Side-chain substitutions in a nanobody designed against an anti-sigma factor antagonist

The target is an anti-sigma factor antagonist from Pseudobutyrivibrio.

Target sequence: MTINEKIESDKIVLEVEGKIDSMTTPQLQDAILLSLQKMKNLEVDFAGVSYISSAGLRALLMGVKTAQSKQGSMVLLNVAEPVQEIFKMTGFSDIFVIK

Starting nanobody, numbered sequentially along the chain: QVQLVESGGGLVQAGDSLRLSCAASGRTSDDYLDGWFRQALGKEREFVAVIMWLVDRTYYTDSVKGRFTISRDNAKNTVYLQMNSLKPEDTAVYYCARINDLQFLVGRSTDAVDYWGQGTQVTVSS

Here is the predicted structure of the unmutated complex.
């Protein structure tokens, strides 16, 4: 799994490539939390993401809660339909801001 | 490796209740789906119910909604299926299942199941 960070004036964008599973989730979780230490607004670009596990969902949920605690935001970008369907079936589409 | 052991099956009359248990050995998982399938004589194995460990979400096949309840006991690493208002068409071998792939929620295919139990017979007479 590859994560590219782009720092903008008021937000960080994380470009994620690969599967988000139990083996790769610690890398994603660390990147999200470190980004939210730097800025309160985060975008996570899912264009390269084809799969997400329960561990991945937990990491994203922690990210949302962390951003909210700083009165910022976490937005998911370019989420492919198979992953959007997982969010829908698990109830996380009501929690995540998806654009 | 995970091993799944079902218990609680038996012969009952229509309208009765049964509670099935599935004890898991091996790794406990907050990141998996555990569930129940059933196979009636001469039919394919079909989905009955599944529970997510992460968020306490449950899913049921339509024919059992309102009658069956899936639940879990984390301390015992055990999943339960409470079956109320049993009907003769509920007669089947019931299998415990563990599923690692959340894509199961979309397709509900037996091909997505990672581990099966040995099965327990439930027979409901009229």
């Amino acid at each position: 799994m590859t994560i590219n960070e782009k720092i903008e004036s008021d937000k960080i964008v994380l470009e994620v490539e690969g599967k988000i599973d139990s083996m790769t989730t610690p890398q994603l979780q660390d990147a999200i939390l470190l980004s939210l230490q730097k800025m309160k607004n985060l975008e996570v670009d899912f264009a390269g993401v084809s799969y997400i596990s329960s561990a991945g969902l937990r990491a994203l949920l922690m990210g949302v809660k962390t951003a909210q605690s700083k009165q910022g935001s976490m937005v998911l970008l370019n989420v492919a339909e198979p992953v959007q369907e997982i969010f829908k079936m698990t109830g996380f589409s009501d929690i995540f801001v998806i654009k | 490796q995970v091993q799944l052991v079902e218990s609680g099956g038996g012969l009952v009359q229509a309208g009765d209740s049964l509670r099935l248990s599935c004890a898991a050995s091996g790794r406990t998982s907050d990141d998996y789906l555990d569930g129940w399938f059933r196979q009636a004589l001469g039919k394919e194995r079909e989905f009955v119910a599944v529970i997510m460990w992460l968020v306490d979400r449950t899913y049921y096949t339509d024919s059992v909604k309102g009658r069956f309840t899936i639940s879990r006991d984390n301390a015992k690493n055990t999943v339960y299926l409470q079956m109320n208002s049993l009907k003769p068409e509920d007669t089947a071998v019931y299998y415990c299942a563990r599923i690692n792939d959340l894509q199961f929620l979309v397709g509900r295919s037996t091909d997505a199941v990672d581990y099966w139990g040995q099965g327990t017979q439930v027979t409901v007479s009229s």

All structures and effects on binding are computed rather than measured, and may be mistaken.

1. The first variant introduces L54P and D101F into the starting nanobody, the initial working design. Binder Leu54, in CDR2, rests against target Ser54 and Arg58, while Asp101, in CDR3, grazes target Tyr51. With these substitutions, predicted binding is down against the working design. No reliable pose emerges, so the new contacts are unknown. Proline may restrict the loop and remove leucine's reach, although D101F could also be responsible.

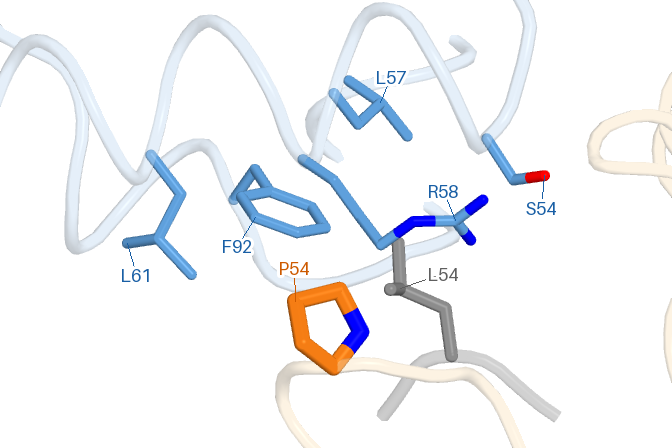
The L54P site, with the old side chain in gray, the new one in orange, and target residues including Ser54, Arg58 and Phe92 in blue. In every panel, a dashed line is a polar contact in that particular model; some don't hold up in repeat predictions, and the text doesn't count them.

2. The next variant combines R57Q in CDR2 with N100L and L102F in CDR3. Binder Arg57 lies against target Thr90, Asn100 has no stable partner, and Leu102 sits among target Ser53, Ser54, Leu57 and Ile86. Bearing these substitutions, the binder is predicted to bind less strongly than the working design. Its position on the target is uncertain. One possibility is that a rigid aromatic ring fits poorly in the space that leucine occupies.

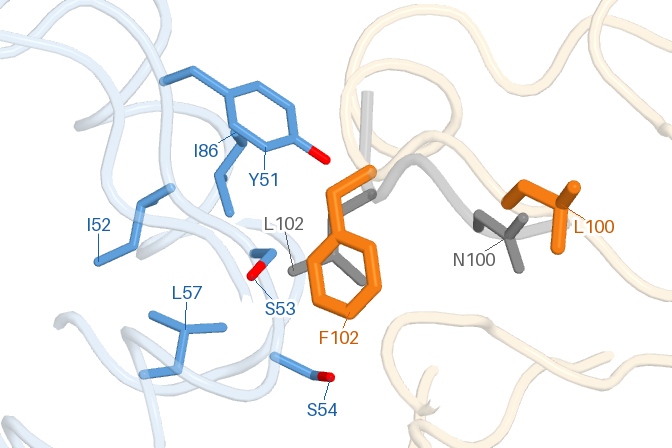
L102F and N100L, shown with target residues including Ser53, Ser54, Leu57 and Ile86.

3. D31S and V106I alter CDR1 and CDR3, respectively. Binder Asp31 forms a salt bridge with target Arg58, contacts target Ser54 and Ala55, and hydrogen-bonds through its backbone to that serine. Binder Val106 only brushes target Glu85 and Ile86. After both substitutions, predicted affinity is lower than that of the working design. The new contacts cannot be assigned, but serine lacks the charge to pair with arginine, which may account for the loss.

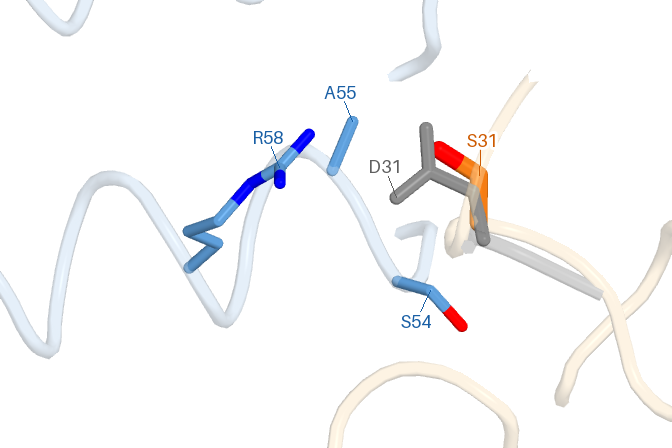
D31S beside target Ser54, Ala55 and Arg58.

4. This variant carries D31L, D101S and L102I. In the working design, Asp31 pairs with target Arg58, Asp101 lightly touches target Tyr51, and Leu102 lodges between target Ser53, Ser54, Leu57 and Ile86. It seems from the prediction that the variant binds less strongly. It has no dependable pose. Leucine cannot preserve the salt bridge, and isoleucine branches closer to the backbone than leucine does, so either lost charge or altered shape could contribute.

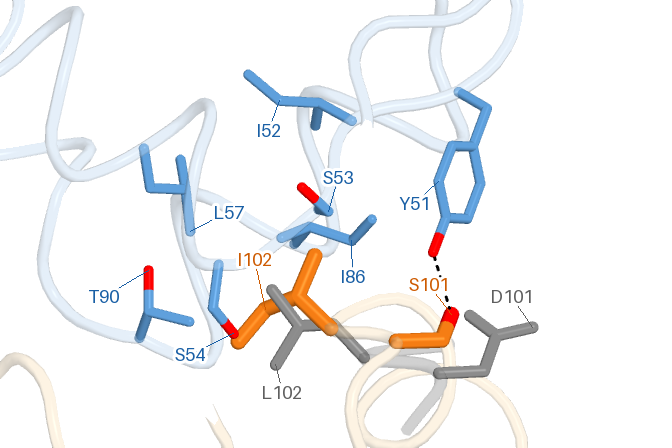
L102I and D101S, with target residues including Tyr51, Ser54, Leu57 and Ile86.

5. R57N is paired with V106I. Binder Arg57 leans on target Thr90, and binder Val106 skims target Glu85 and Ile86. The pair likely makes the nanobody a looser binder than the working design, according to the model. The bound geometry is unresolved. Arginine's long side chain offers packing surface as well as charge, and asparagine may be too short to replace it, though V106I is not excluded as a cause.

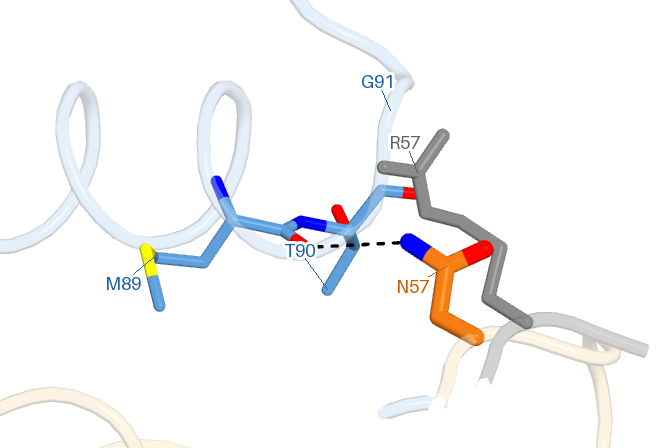
R57N near target Met89, Thr90 and Gly91.

6. V55Y and L105Y place tyrosines in CDR2 and CDR3. Binder Val55 contacts target Phe92, and binder Leu105 contacts target Met89. The model indicates impaired binding relative to the working design. Neither tyrosine can be located with confidence. Both original contacts join nonpolar side chains, and a larger ring with a polar hydroxyl may be hard to accommodate at one or both.

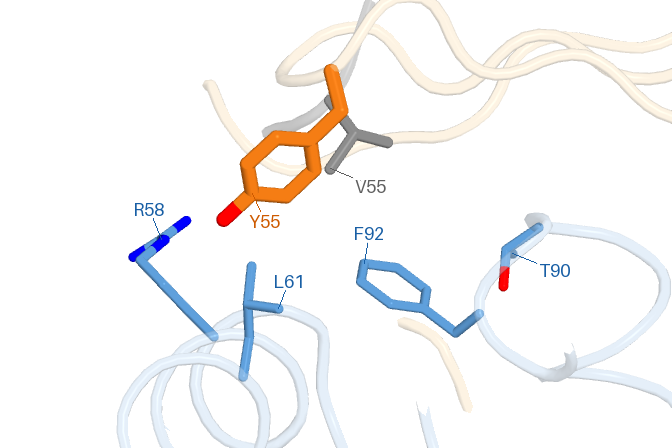
V55Y with target Arg58, Leu61, Thr90 and Phe92.

7. Here M52H and L54P in CDR2 accompany V106I. Binder Met52 touches target Thr90, Leu54 meets target Ser54 and Arg58, and Val106 makes marginal contact with target Glu85 and Ile86. With the three substitutions, computed binding is down against the working design. No clear pose is obtained. Losing flexible nonpolar side chains from CDR2 is a plausible cause, but the individual effects cannot be separated.

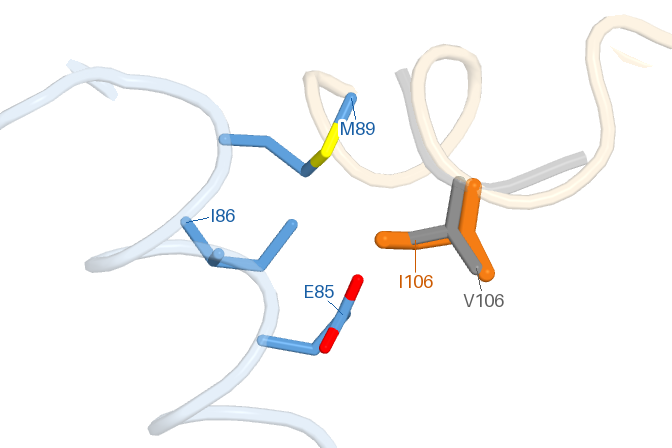
V106I near target Glu85, Ile86 and Met89, with the variant laid onto the earlier design's pose.

8. D31T and L105M replace binder Asp31, the charged partner of target Arg58, and binder Leu105, which lies against target Met89. Bearing both, the binder is expected to bind less strongly than the working design. Its contacts remain uncertain. Methionine retains nonpolar character, whereas threonine removes a charge, so the missing salt bridge is a reasonable suspect, as with serine and leucine at this position.

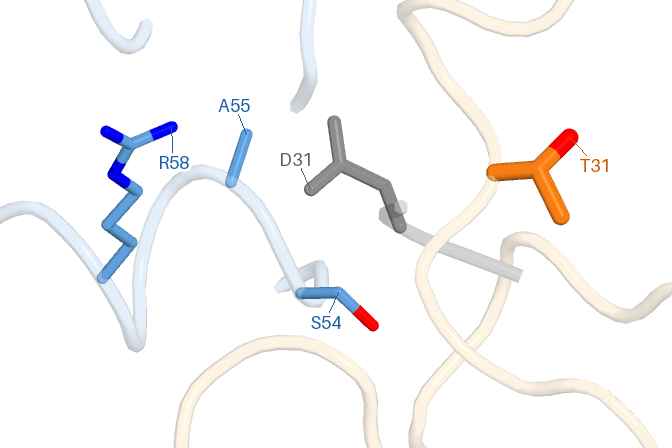
D31T beside target Ser54, Ala55 and Arg58.

9. L54H, D101P and L102I are introduced together. Binder Leu54 and Leu102 both contact target Ser54, the former also reaching target Arg58 and the latter target Ser53, Leu57 and Ile86. Binder Asp101 just reaches target Tyr51. In the model, this variant seems to bind less strongly than the working design. It cannot be placed reliably. Changing both leucines may disturb packing along the target helix, and proline may reshape CDR3.

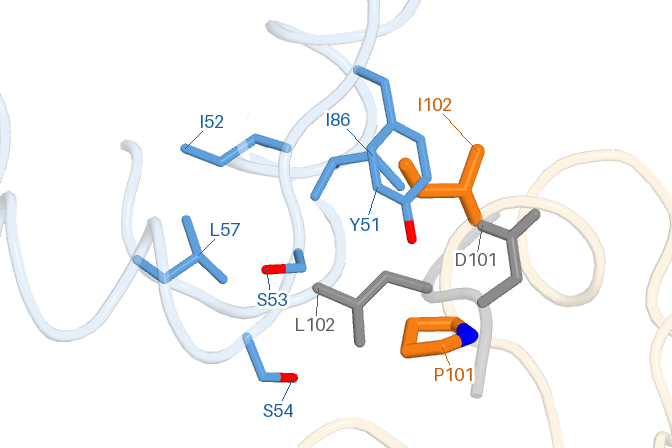
L102I and D101P laid onto the earlier design's pose, near target Tyr51, Ser54, Leu57 and Ile86.

10. This variant contains M52N, D101Q and V106R. Binder Met52 rests on target Thr90, while Asp101 grazes target Tyr51 and Val106 grazes target Glu85 and Ile86. The substitutions are predicted to make a looser binder, so the starting sequence remains the working design. Without a trustworthy pose, any explanation is tentative, but short, polar asparagine may be a poor replacement for methionine against the threonine's methyl group.

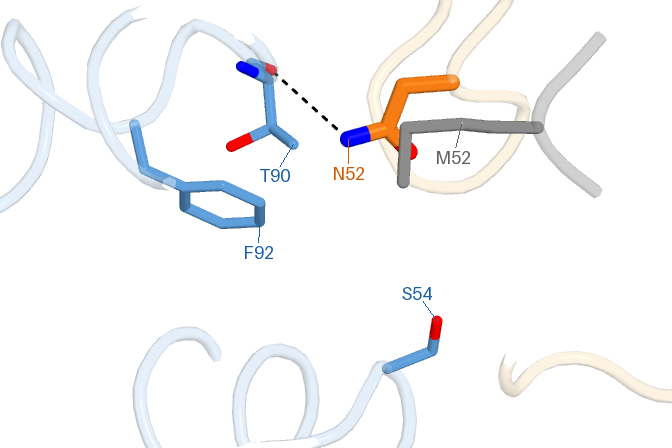
M52N with target Ser54, Thr90 and Phe92.

11. Q103Y and V106R both lie in CDR3. Binder Gln103 contacts target Ile86, and binder Val106 lightly touches target Glu85 and Ile86. The model indicates greatly improved binding, and this variant becomes the working design. Tyr103 lies against target Tyr51, Pro82 and Ile86 and hydrogen-bonds to the backbone of target Ile52. Arg106 contacts target Pro82, Glu85 and Ile86, forming a salt bridge with the glutamate. Tyrosine appears suited to spanning the target's loop and helix, since it offers both a broad ring and a hydroxyl, while arginine brings reach and a complementary charge. Neither can be credited alone, and variant 10 shows that V106R does not ensure a gain in every combination.

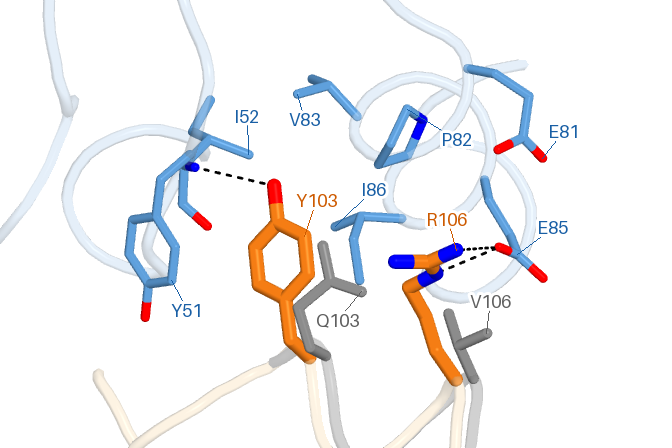
Q103Y and V106R, with target residues including Tyr51, Ile52, Pro82, Glu85 and Ile86.

12. D30T and V55D alter CDR1 and CDR2. In the current working design, Asp30 forms a salt bridge with target Arg58, and Val55 sits against target Phe92. With these substitutions, predicted binding is sharply down, and neither is kept. No convincing pose is found. Threonine gives up a charge pair, while aspartate would bring a strongly hydrated carboxylate up to a nonpolar ring, and either could be costly.

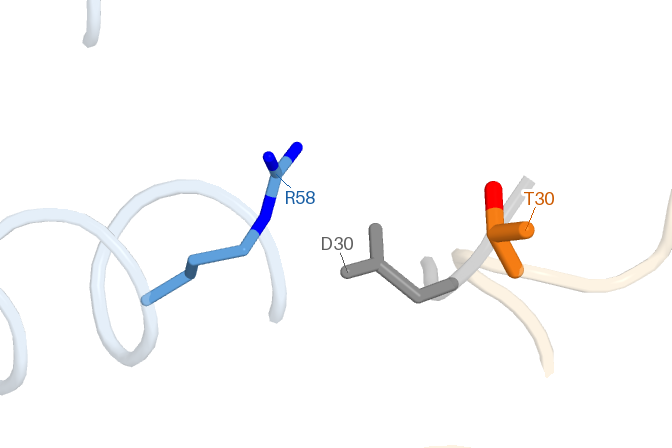
D30T and target Arg58, with the variant laid onto the earlier design's pose.

13. M52I is combined with A112L in CDR3. Binder Met52 contacts target Thr90, whereas binder Ala112 has no persistent contact with the target. After these substitutions, predicted affinity is higher, and both enter the working design. Binder Ile52 still meets target Thr90, and Leu112 gains no steady partner, so the contacts do not explain the improvement. Isoleucine may provide similar nonpolar packing with less flexibility, but an indirect effect of A112L is also possible.

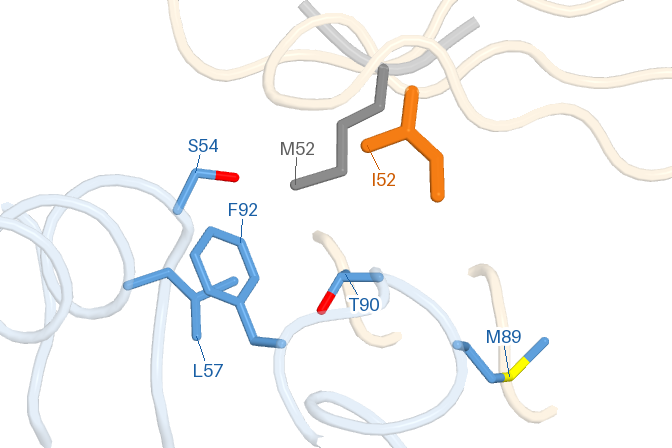
M52I with target residues including Met89, Thr90 and Phe92.

14. D31S and L102I are now tested together. Binder Asp31 touches target Ser54, hydrogen-bonds to the backbone of target Ala55 and pairs with target Arg58. Binder Leu102 sits among target Ser53, Ser54, Leu57 and Ile86. Bearing these substitutions, the binder is predicted to bind far less strongly, and the working design is unchanged. The new contacts are undetermined. The result is consistent with a need for aspartate's charge, leucine's shape, or both.

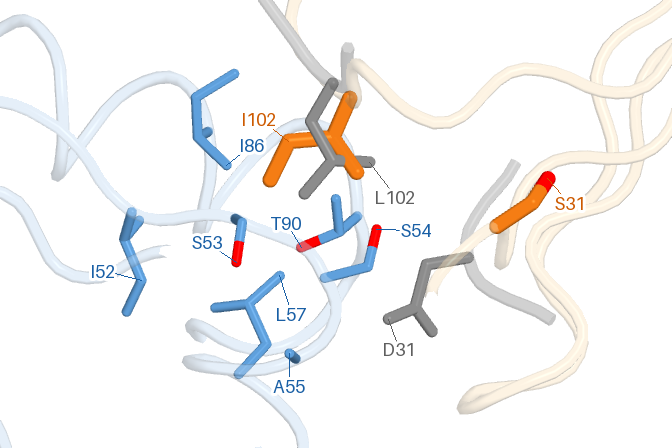
L102I and D31S, with target residues including Ser54, Leu57, Arg58 and Ile86.

15. I52Q and Y103H act on CDR2 and CDR3. Binder Ile52 contacts target Thr90, while binder Tyr103 touches target Tyr51, Pro82 and Ile86 and hydrogen-bonds to the backbone of the target's own Ile52. It seems from the computation that this variant binds much less strongly than the working design, and it is set aside. Its pose is uncertain. Histidine may be too short to reproduce tyrosine's interactions, and glutamine puts a polar group where nonpolar residues have fared better.

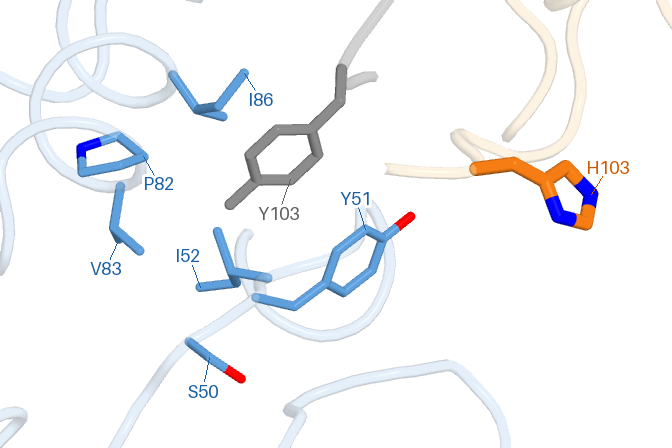
Y103H laid onto the earlier design's pose, near target Tyr51, Ile52, Pro82 and Ile86.

16. S29D and Y32H in CDR1 are combined with W53E in CDR2. None of the original binder residues, Ser29, Tyr32 and Trp53, touches the target consistently. The substitutions are predicted to make a tighter binder than the working design, and all are retained. The new residues also lack stable contacts, leaving the gain without a direct explanation. Added negative charge might favor the region around target Arg58 from a distance, or the loops might settle differently.

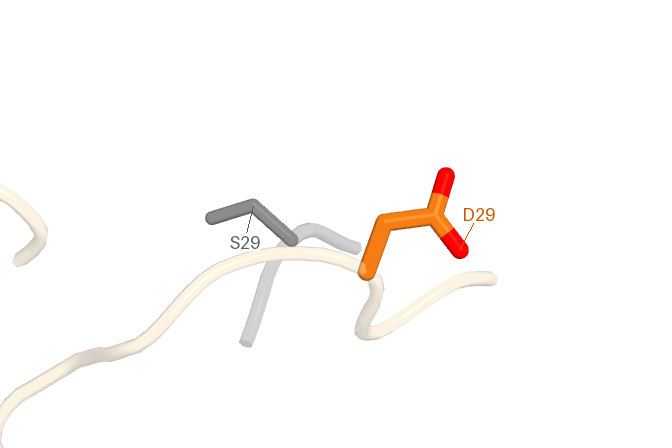
S29D, with no target residue close enough to be drawn.

The best design overall is variant 16, which carries S29D, Y32H, M52I, W53E, Q103Y, V106R and A112L. It is predicted to bind far better than the starting nanobody, and its interface is modelled with confidence.

Final sequence: QVQLVESGGGLVQAGDSLRLSCAASGRTDDDHLDGWFRQALGKEREFVAVIIELVDRTYYTDSVKGRFTISRDNAKNTVYLQMNSLKPEDTAVYYCARINDLYFLRGRSTDLVDYWGQGTQVTVSS

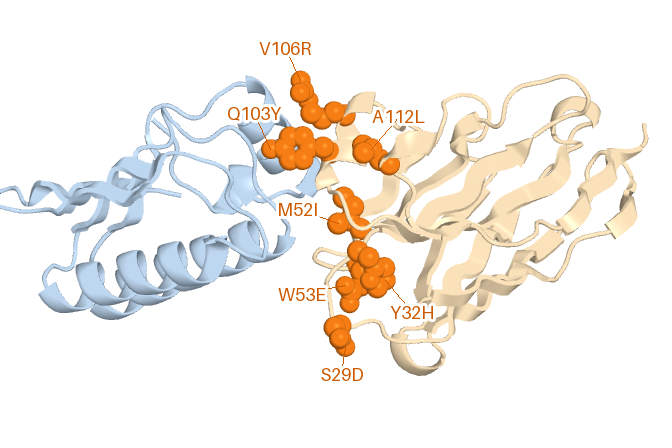
The whole final complex, with the target in pale blue, the binder in pale orange and side chains that differ from the start as orange spheres.

The predictions favor a binder with a nonpolar center flanked by complementary charges. The largest gain comes from tyrosine at binder position 103 together with arginine at 106. In the final model, the tyrosine links target Tyr51 and Ile52 to Pro82 and Ile86, and the arginine forms salt bridges with target Glu81 and Glu85. Aspartate is favored at binder position 31, opposite target Arg58. Binder Asp101 and Tyr59 add hydrogen bonds to target Tyr51 and the backbone of target Met89, respectively, although Tyr59 is never varied.

For packing, the predictions favor aliphatic side chains: binder Leu54 and Leu102 against target Ser54 and Leu57, Val55 against target Thr90 and Phe92, and Leu105 against target Met89. The long side chain of binder Arg57 covers target Thr90 and Gly91. Binder position 52 appears to prefer a nonpolar residue, although it is not among the final model's contacts.

The predictions disfavor variants that remove the acids near target Arg58, shorten binder Arg57 or Tyr103, reshape Leu102, or put proline, polar groups or bulky rings at the aliphatic positions. Because every variant changes several residues, these preferences are inferred from combinations and remain provisional for any single position.